A helical surface that mixes exposed hydrocarbon with charged groups poses a double problem: a partner must cover the nonpolar side chains without stranding the nearby charges away from water. The exodeoxyribonuclease 7 small subunit from Microbacteriaceae offers such a site, with a tryptophan and several aliphatic residues set among glutamates and arginines. The binder is an antibody Fv.

Target sequence: MASTPSTSRVSPGDAPTAGASTAGVSELSYEQARDELIRVVNDLEQGSSTLEQSLALWERGEALARRCEEWLIGAKARLDAARSASLSAANPGA

Starting design: VH: EVQLVQSGAEVKKPGSSVKVSCKASGYTFSVHFMHWVRQAPGQGLEWIGYILPVIDRTKYAQKFQGRVTLTSDKSTSTAYMELSSLRSEDTAVYYCARLVSRNLVYDVWGQGTTVTVSS VL: DIQMTQSPSSLSASVGDRVTITCRASEHIHNRLSWYQQKPGKVPKLLIYNADSLEEGVPSRFSGSGSGTDFTLTISSLQPEDVATYYCQHSLRFPFTFGQGTRLEIK

In silico complex, binder last:
Amino acid sequence: MASTPSTSRVSPGDAPTAGASTAGVSELSYEQARDELIRVVNDLEQGSSTLEQSLALWERGEALARRCEEWLIGAKARLDAARSASLSAANPGA
Amino acid sequence: EVQLVQSGAEVKKPGSSVKVSCKASGYTFSVHFMHWVRQAPGQGLEWIGYILPVIDRTKYAQKFQGRVTLTSDKSTSTAYMELSSLRSEDTAVYYCARLVSRNLVYDVWGQGTTVTVSS
Amino acid sequence: DIQMTQSPSSLSASVGDRVTITCRASEHIHNRLSWYQQKPGKVPKLLIYNADSLEEGVPSRFSGSGSGTDFTLTISSLQPEDVATYYCQHSLRFPFTFGQGTRLEIK
């Protein structure tokens, strides 16, 4: 069977990443995603993986990086919301 | 449009430091490796190191270890390269370049920052 | 570190000539090789990735071939605007080192 995988020409940046190499990333905590991302980058720096494993590691690394970014954006949003709530509590009725 | 815009030319004395900025726009800055490459007059391209901003992960070429520091400011989407203990051999154009992880290529380059180290 | 060696260091050719530039890696890098063009006074521009894949917007007279340790960039019919220095670069593992460059001129 000749199968050319349907490849997205999605540019980097906000492109979604999906597939077997990204299984479970969406469920990771910040610390879990960061620690795994460090391991993935270490493996890529060593170059000891097969070509297929290396390509999968690059794909998983991107997903882990976006997961870390999601957490950091979410943490900032929660801090901003806490500041707003504190100001509202100090001035009830606003 | 993805752009990388670098700070202007610098003239420095031996023994001093230089800090070059690279402001990114048009993509999610924090999740892509930012690489730094230099080119001395009449010479080829030389890799300096990278930063992955989301976790502040850096790696430097052995030649620059101890003299280079790569940093980033995610709130301004800006990467920085600081090179200390400058010598005349550090006279070069310094580039930032974004690594595209899917193809492992530098698809966007900054315009370059000329650093001249003169005694 | 993986060493990338280009050959020749420079060459002159006539408009319309077929030009080949080679790049040799110090160890097996599969197809993890890219080619860049740098015109005088300009930033490098990507031509070829994954050894033989043409970047969007690059003229079809450019092609790449090879795998393992030996790679070739070919210009099928040299044009005046192809005057530049050409660099290969591997992307197997960090650091992604460059070849020393090949300067191409029109005679």
């Amino acid at each position: 069977m000749a199968s050319t995988p349907s490849t997205s020409r999605v540019s980097p940046g906000d492109a979604p990443t999906a597939g077997a190499s990204t299984a479970g990333v969406s469920e990771l905590s910040y610390e879990q995603a960061r620690d795994e991302l460090i391991r993935v980058v270490n493996d890529l720096e060593q170059g000891s993986s097969t070509l297929e494993q290396s390509l999968a590691l690059w794909e998983r690394g991107e997903a882990l990086a976006r997961r870390c970014e999601e957490w950091l954006i979410g943490a900032k949003a929660r801090l901003d919301a806490a500041r707003s709530a504190s100001l509202s509590a100090a001035n009830p009725g606003a | 449009e993805v752009q990388l815009v670098q700070s202007g030319a610098e003239v420095k004395k031996p023994g001093s430091s230089v800090k070059v900025s690279c402001k990114a726009s048009g993509y999610t800055f924090s999740v892509h490796f930012m690489h730094w490459v230099r080119q001395a007059p009449g010479q080829g391209l030389e890799w300096i190191g990278y930063i992955l901003p989301v976790i502040d992960r850096t790696k430097y070429a052995q030649k620059f270890q101890g003299r280079v520091t790569l940093t980033s400011d995610k709130s301004t989407s800006t990467a920085y390269m600081e090179l200390s203990s400058l010598r005349s051999e550090d006279t070069a154009v310094y580039y930032c370049a974004r690594l595209v992880s899917r193809n492992l290529v530098y698809d966007v380059w900054g315009q370059g920052t000329t650093v001249t180290v003169s005694s | 570190d993986i060493q990338m060696t280009q050959s020749p260091s420079s060459l002159s050719a006539s408009v319309g000539d077929r030009v080949t530039i080679t790049c040799r890696a110090s160890e097996h890098i599969h197809n993890r090789l890219s080619w860049y063009q740098q015109k005088p006074g300009k930033v490098p521009k990507l031509l070829i990735y994954n050894a033989d894949s043409l970047e969007e917007g690059v003229p079809s007279r450019f092609s790449g071939s090879g795998s393992g340790t030996d790679f070739t960039l070919t210009i099928s019919s040299l044009q005046p605007e192809d005057v530049a220095t050409y660099y290969c670069q591997h992307s197997l593992r960090f650091p992604f080192t460059f070849g020393q460059g090949t300067r191409l001129e029109i005679k």

The structures, and every verdict on whether a substitution strengthens, weakens or preserves binding, come from computation rather than measurement. Numbering is sequential along each chain. Binder residues carry the label VH or VL, and unlabelled residues belong to the target.

The first step makes two substitutions in VH CDR3, S to N at position 101 and L to R at position 104. Both original residues lie against the target's W58, and the serine hydrogen-bonds to E62. The predicted interaction gains strength over the starting design, and the variant becomes the current lead. Both new side chains still meet W58; the bond to E62 is lost, while VH R104 forms one to S54. Arginine may suit this spot because its stem can cover the ring while its tip reaches a polar partner, though neither substitution is tested alone.

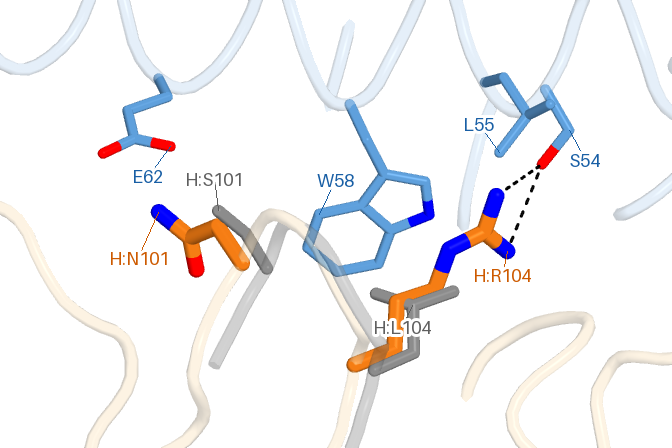
VH S to N at position 101 and L to R at position 104 near S54, W58 and E62, with old side chains gray, new ones orange and target residues blue. Dashes in these pictures mark polar contacts in a single prediction; the text goes by what most predictions agree on, which may be fewer bonds.

The next step changes VH V to K at position 31 and L to I at position 52. The valine touches A65, R66 and E69, and the leucine touches L37. This variant is predicted to be a much weaker binder than the current lead. No reliable bound arrangement emerges, so a repulsion between the lysine and R66 is only a possibility.

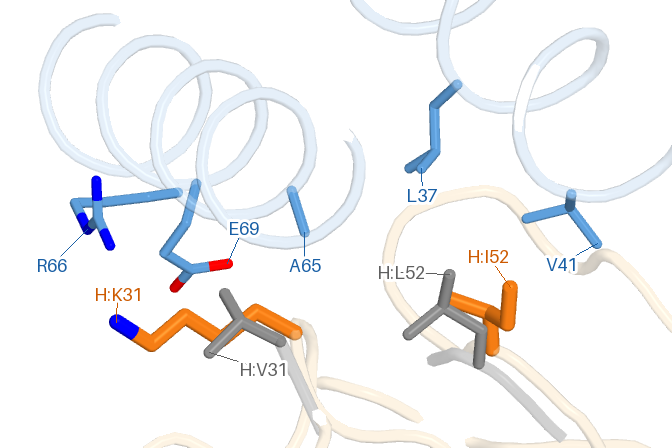
VH V to K at position 31 and L to I at position 52, with target L37, A65, R66 and E69.

VH V to S at position 31 is then combined with VH H to W at position 32 and VL R to W at position 32. The valine sits on the A65 patch, the histidine grazes R66, and the arginine rests on L51. In the model, the variant behaves as a severely compromised binder. Its placement is uncertain; lost nonpolar contact or the bulk of two indoles could be responsible.

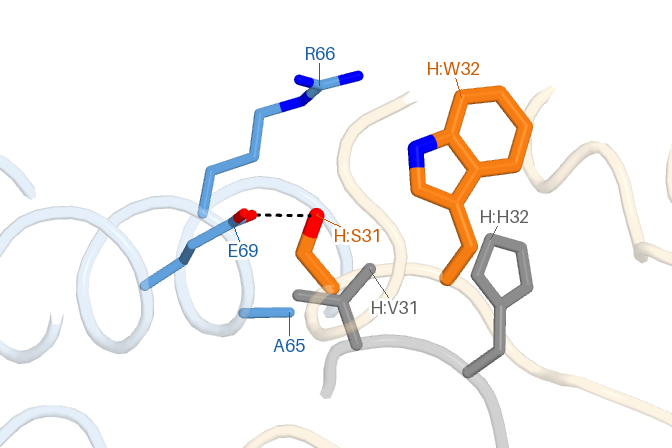
VH V to S at position 31 and H to W at position 32, with target A65, R66 and E69.

Another step takes VH V to D at position 31 and V to I at position 54. Both valines contact A65 and E69, the first also reaching R66 and the second C68. With these substitutions, the complex is expected to be far less stable. The new contacts cannot be assigned, but a carboxylate beside E69 would plausibly be repelled.

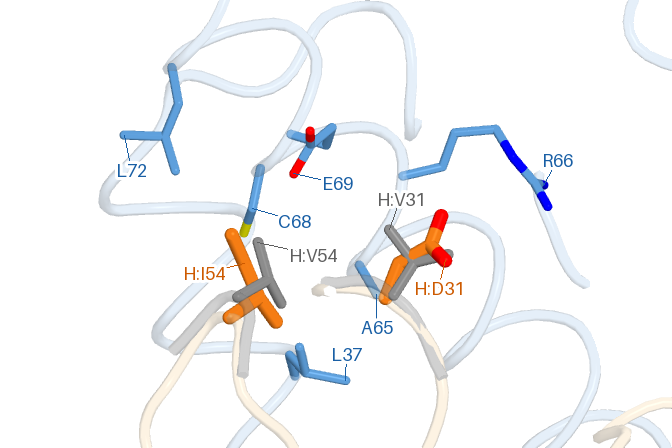
VH V to D at position 31 and V to I at position 54, with target A65, R66, C68 and E69.

VH I to W at position 55 comes with VL H to S at position 30. The isoleucine lies against R34 and L37, the histidine against L51. The computed interaction loses a great deal of strength against the current lead. There is no dependable structure to explain this, although tryptophan might crowd one end of the site while serine uncovers the other.

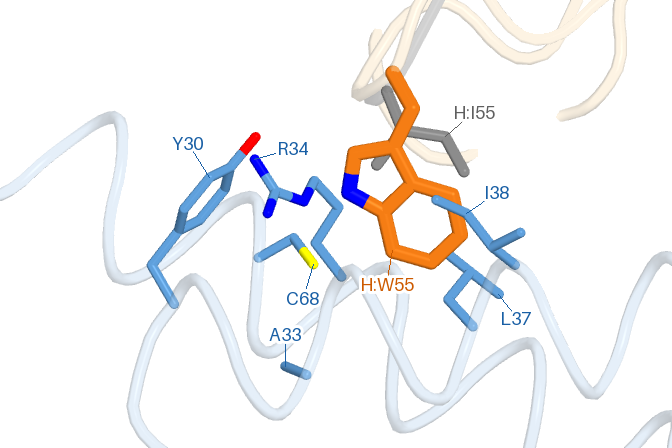
VH I to W at position 55, laid onto the earlier design's pose, with target Y30, R34, L37 and I38.

VH V to I at position 54 returns, now with VH R to P at position 104. The valine contacts A65, C68 and E69, while the arginine touches W58 and bonds to S54. The variant is a stronger predicted binder than the current lead and replaces it. Isoleucine keeps the same neighbours, perhaps filling the space better, and proline stays on W58 without the S54 bond. Since isoleucine is acceptable here, suspicion for the earlier loss falls on VH D31.

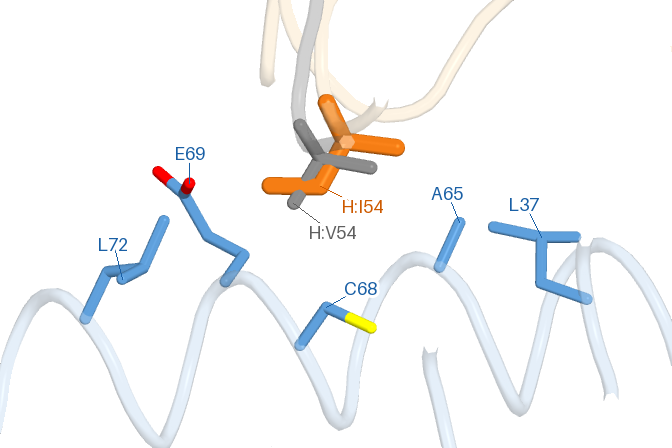
VH V to I at position 54, with target A65, C68 and E69.

The following step pairs VH Y to K at position 50 with VL R to Q at position 32. The tyrosine hydrogen-bonds to E45, and the arginine leans on L51. The modelled variant behaves as a binder about equivalent to the current lead and is not kept. VH K50 makes a salt bridge with E45, VH K59 gains contact with the same glutamate, and VL Q32 stays on L51. The cost of dehydrating the new ion pair may cancel its attraction.

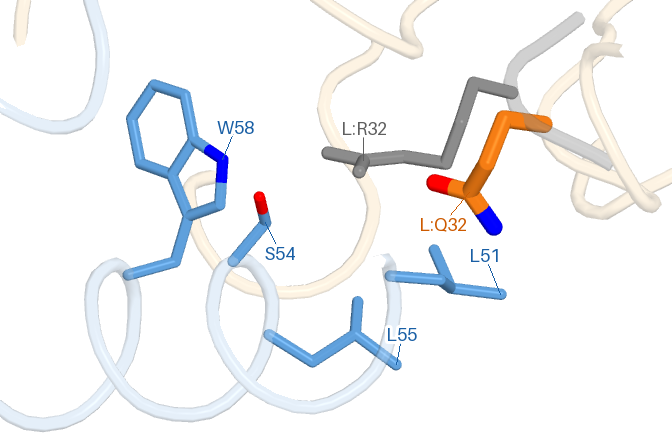
VL R to Q at position 32, with target L51, S54, L55 and W58.

Next come VH H to W at position 32 and R to Q at position 57. The histidine only brushes E62 and R66, whereas the arginine covers V41, hydrogen-bonds to N42 and forms a salt bridge with E45. If the binder acquires both, the complex is predicted to be much less stable. The Fv shifts, and the tryptophan meets E62. Glutamine preserves the V41 and N42 contacts but not the salt bridge, a likely cost that cannot be separated from the tryptophan's effect.

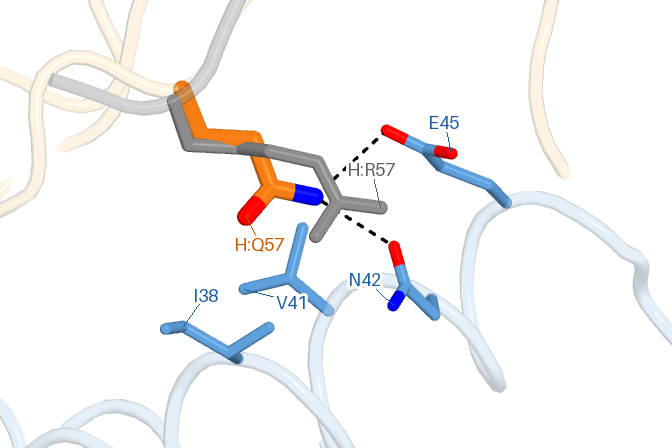
VH R to Q at position 57, with target V41, N42 and E45.

In VH CDR3, N to M at position 101 accompanies P to L at position 104. Both outgoing residues touch W58, and the asparagine also bonds to its backbone. The predicted interaction roughly keeps the strength of the current lead, which stays. Methionine spans W58 and E62 and leucine meets W58, but the backbone bond disappears, the binder moves, and VH F33 leaves V41. Gains and losses appear to balance.

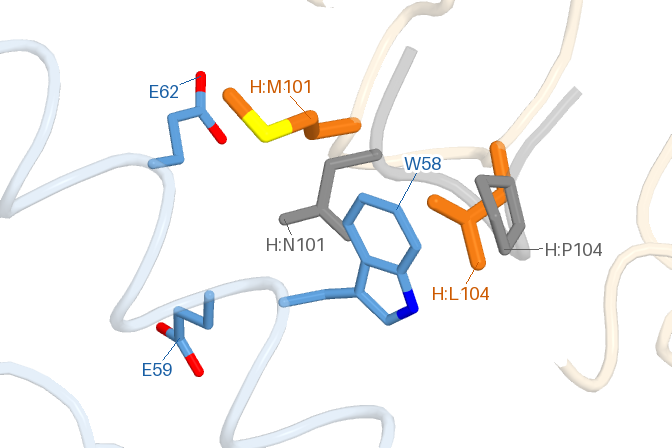
VH N to M at position 101 and P to L at position 104, with target W58, E59 and E62.

VH Y to K at position 50 is tried again, with VH R to K at position 102 and P to R at position 104. The tyrosine bonds to E45, the arginine scarcely reaches R9, and the proline rests on W58. In computed binding this variant is little different from the current lead, and it is set aside. VH K50 again pairs with E45, joined by a contact from VH K59, while VH K102 finds no lasting partner and VH R104 covers W58. Once more, the added salt bridge brings no evident net benefit.

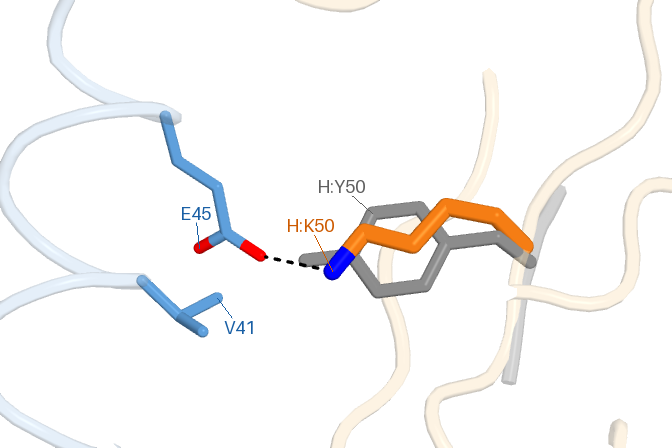
VH Y to K at position 50, with target V41 and E45.

A further step combines VH N to T at position 103, VH P to R at position 104 and VL R to Q at position 32. The asparagine has no persistent target contact; the proline touches W58 and the arginine L51. The variant behaves as an improved binder in the prediction and becomes the current lead. VH R104 and VL Q32 inherit those contacts, and VH T103 remains unengaged. Elsewhere, VH N101 moves from W58 to E62, VH K59 meets E45, and VL F94 reaches L44. A small adjustment of the loops may be the cause, but no single substitution can be credited.

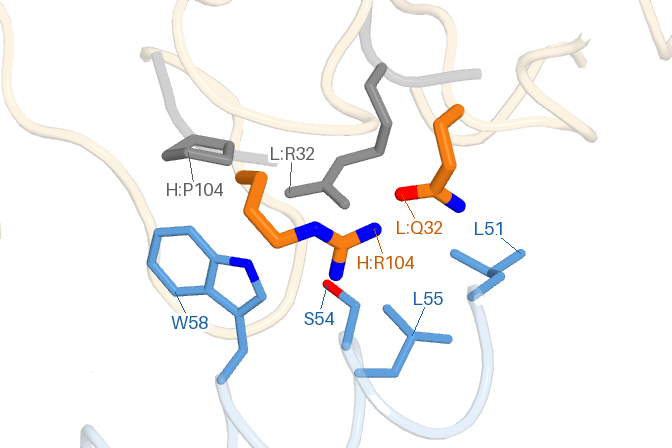
VL R to Q at position 32 and VH P to R at position 104, with target L51, S54 and W58.

VH Y to W at position 50, VH N to R at position 101 and VL N to R at position 31 follow. The old residues respectively bond to E45, lie against E62 and skim L51. The modelled interaction loses strength against the current lead. Tryptophan touches V41 and E45 without the hydrogen bond, VH R101 meets E62 without a salt bridge, and VL R31 has no regular partner. Although VH V31 gains E69, the recent VH K59 and VL F94 contacts vanish, suggesting a poorer fit around L44 and E45.

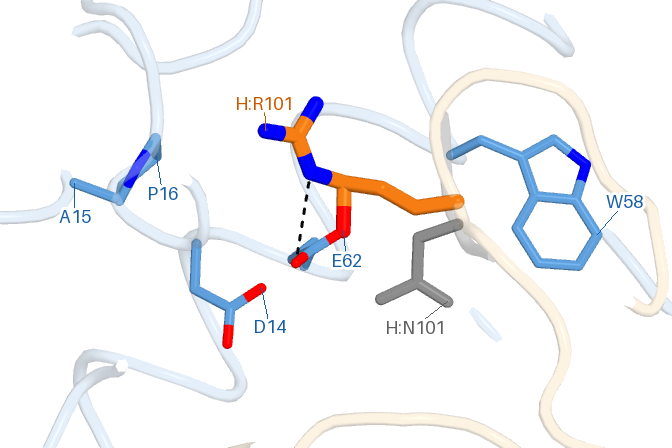
VH N to R at position 101, with target D14, W58 and E62.

The next substitutions are VH H to Y at position 32, VH R to Y at position 57 and VL F to V at position 96. The histidine lightly contacts D14 and R66, the arginine engages V41, N42 and E45, and the phenylalanine adjoins W58. This variant is a weaker predicted binder than the current lead. Yet VH Y32 bonds to R66, VH Y57 covers I38 and V41 while bonding to N42 and E45, and VL F94 gains a backbone bond to L44. These additions apparently fail to repay the loss of the salt bridge, the aromatic contact with W58 and the contact of VH I55 with I38.

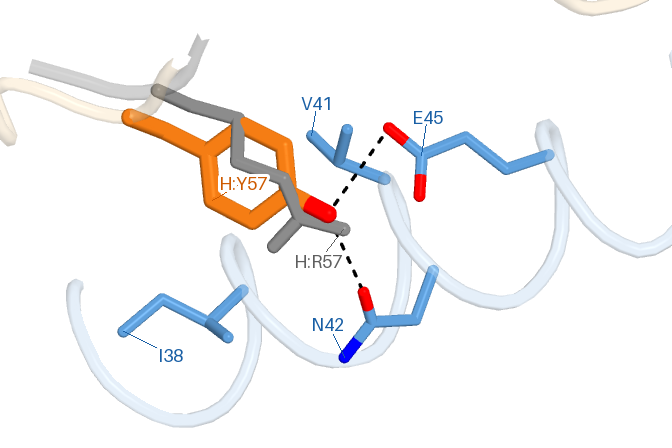
VH R to Y at position 57, with target I38, V41, N42 and E45.

Another step changes VH T to R at position 28, V to Q at position 31 and L to M at position 99. The threonine touches E69, the valine A65 and R66, and the leucine W58. By computation, the variant behaves as a badly compromised binder. Glutamine keeps the valine's partners and adds a bond to E69, and methionine stays on W58, but arginine hardly reaches E69 and I73. VH K59 loses E45 and VL F94 loses L44. These modest changes do not readily explain so large an effect.

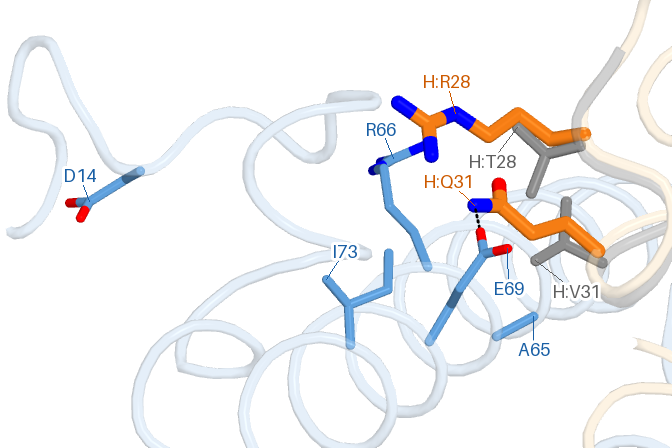
VH V to Q at position 31 and T to R at position 28, with target A65, R66, E69 and I73.

VH H to E at position 32 is then joined by VH L to F at position 99 and R to Y at position 104. The histidine sits at the fringe of D14 and R66, and the other two residues flank W58. Given these substitutions, the complex is expected to be far less stable. The binder shifts, and neither new ring settles on W58, the tyrosine going to L55 instead. VH N101 returns from E62 to W58, and VH E32 lies close to E62. Charge repulsion and disrupted packing probably both contribute.

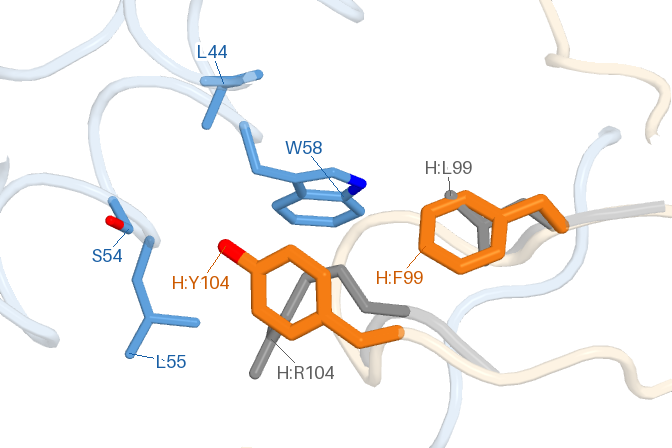
VH R to Y at position 104 and L to F at position 99, with target L44, L55 and W58.

VH V to A at position 31 and L to P at position 99 replace the valine on A65 and R66 and the leucine on W58. The predicted interaction loses much strength against the current lead. Alanine retains both neighbours and VH N101 gains a bond to E62, but proline fails to hold W58. The lost ring contact, a constrained backbone and alanine's smaller surface are all plausible costs.

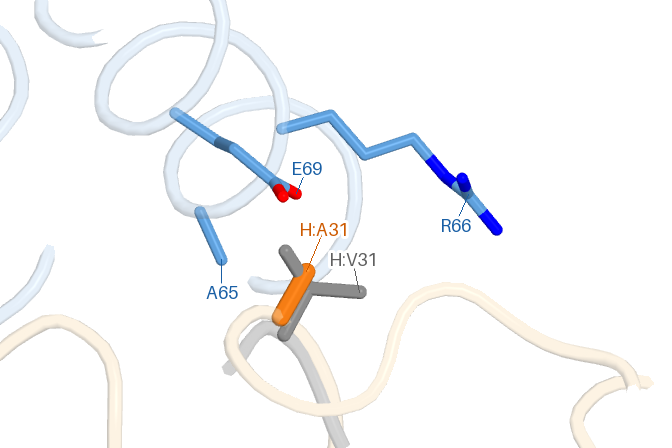
VH V to A at position 31, with target A65, R66 and E69.

VH Y to Q at position 27 is combined with VH L to I at position 52 and L to A at position 99. The tyrosine just reaches D14, and the leucines contact L37 and W58 respectively. The variant is computed to be a far weaker binder than the current lead. Glutamine and alanine make no sustained contact, and isoleucine meets V41 instead of L37. VH S30 also loses its bond to E69, VH I54 leaves A65, and VH N101 leaves E62, which suggests a loosening that spreads across the interface.

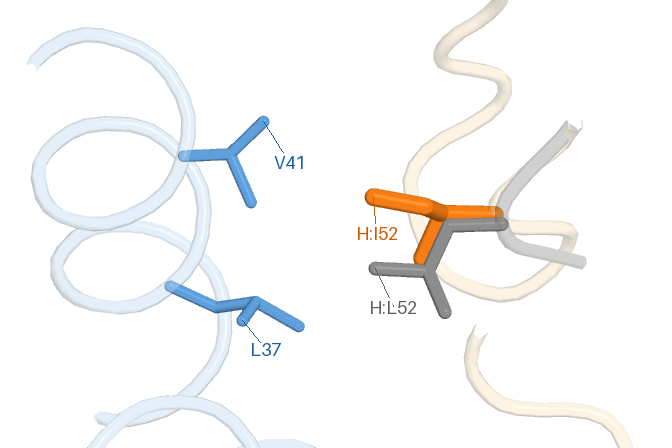
VH L to I at position 52, with target L37 and V41.

The best design overall carries VH V to I at position 54, S to N at position 101, N to T at position 103 and L to R at position 104, together with VL R to Q at position 32. It is predicted to bind far better than the starting design, and its interface is modelled with confidence.

Final design: VH: EVQLVQSGAEVKKPGSSVKVSCKASGYTFSVHFMHWVRQAPGQGLEWIGYILPIIDRTKYAQKFQGRVTLTSDKSTSTAYMELSSLRSEDTAVYYCARLVNRTRVYDVWGQGTTVTVSS VL: DIQMTQSPSSLSASVGDRVTITCRASEHIHNQLSWYQQKPGKVPKLLIYNADSLEEGVPSRFSGSGSGTDFTLTISSLQPEDVATYYCQHSLRFPFTFGQGTRLEIK

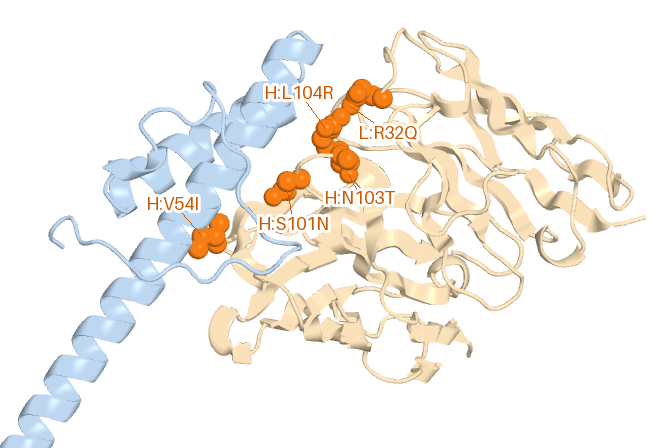
The whole final complex, with the target pale blue, the binder pale orange and the side chains that differ from the start as orange spheres.

The predictions favor a binder that surrounds the target's W58 with nonpolar surface, supplied by VH F33, VH L99, VL F94 and VL F96. VH position 104 is more permissive, since leucine, proline and arginine all reach the ring. Along the helices, the favored side chains are medium-sized and aliphatic: VH V31 and VH I54 around A65, and VH L52 and VH I55 on L37. The polar groups call for matched partners, with VH R57 serving N42 and E45, VH Y50 bonding to E45, and VH S30 bonding to E69. VL H30 and VL Q32 cover L51 at the edge.

Every variant that replaces VH V31, VH L52 or VH L99 fares much worse in the predictions, although each carries other substitutions too. With the same caution, the models argue against giving up the salt bridge of VH R57, placing acidic side chains near E62 or E69, and introducing large aromatic rings at the positions tried. An extra hydrogen bond or ion pair is no assurance of better predicted binding, particularly when existing packing is lost along the way.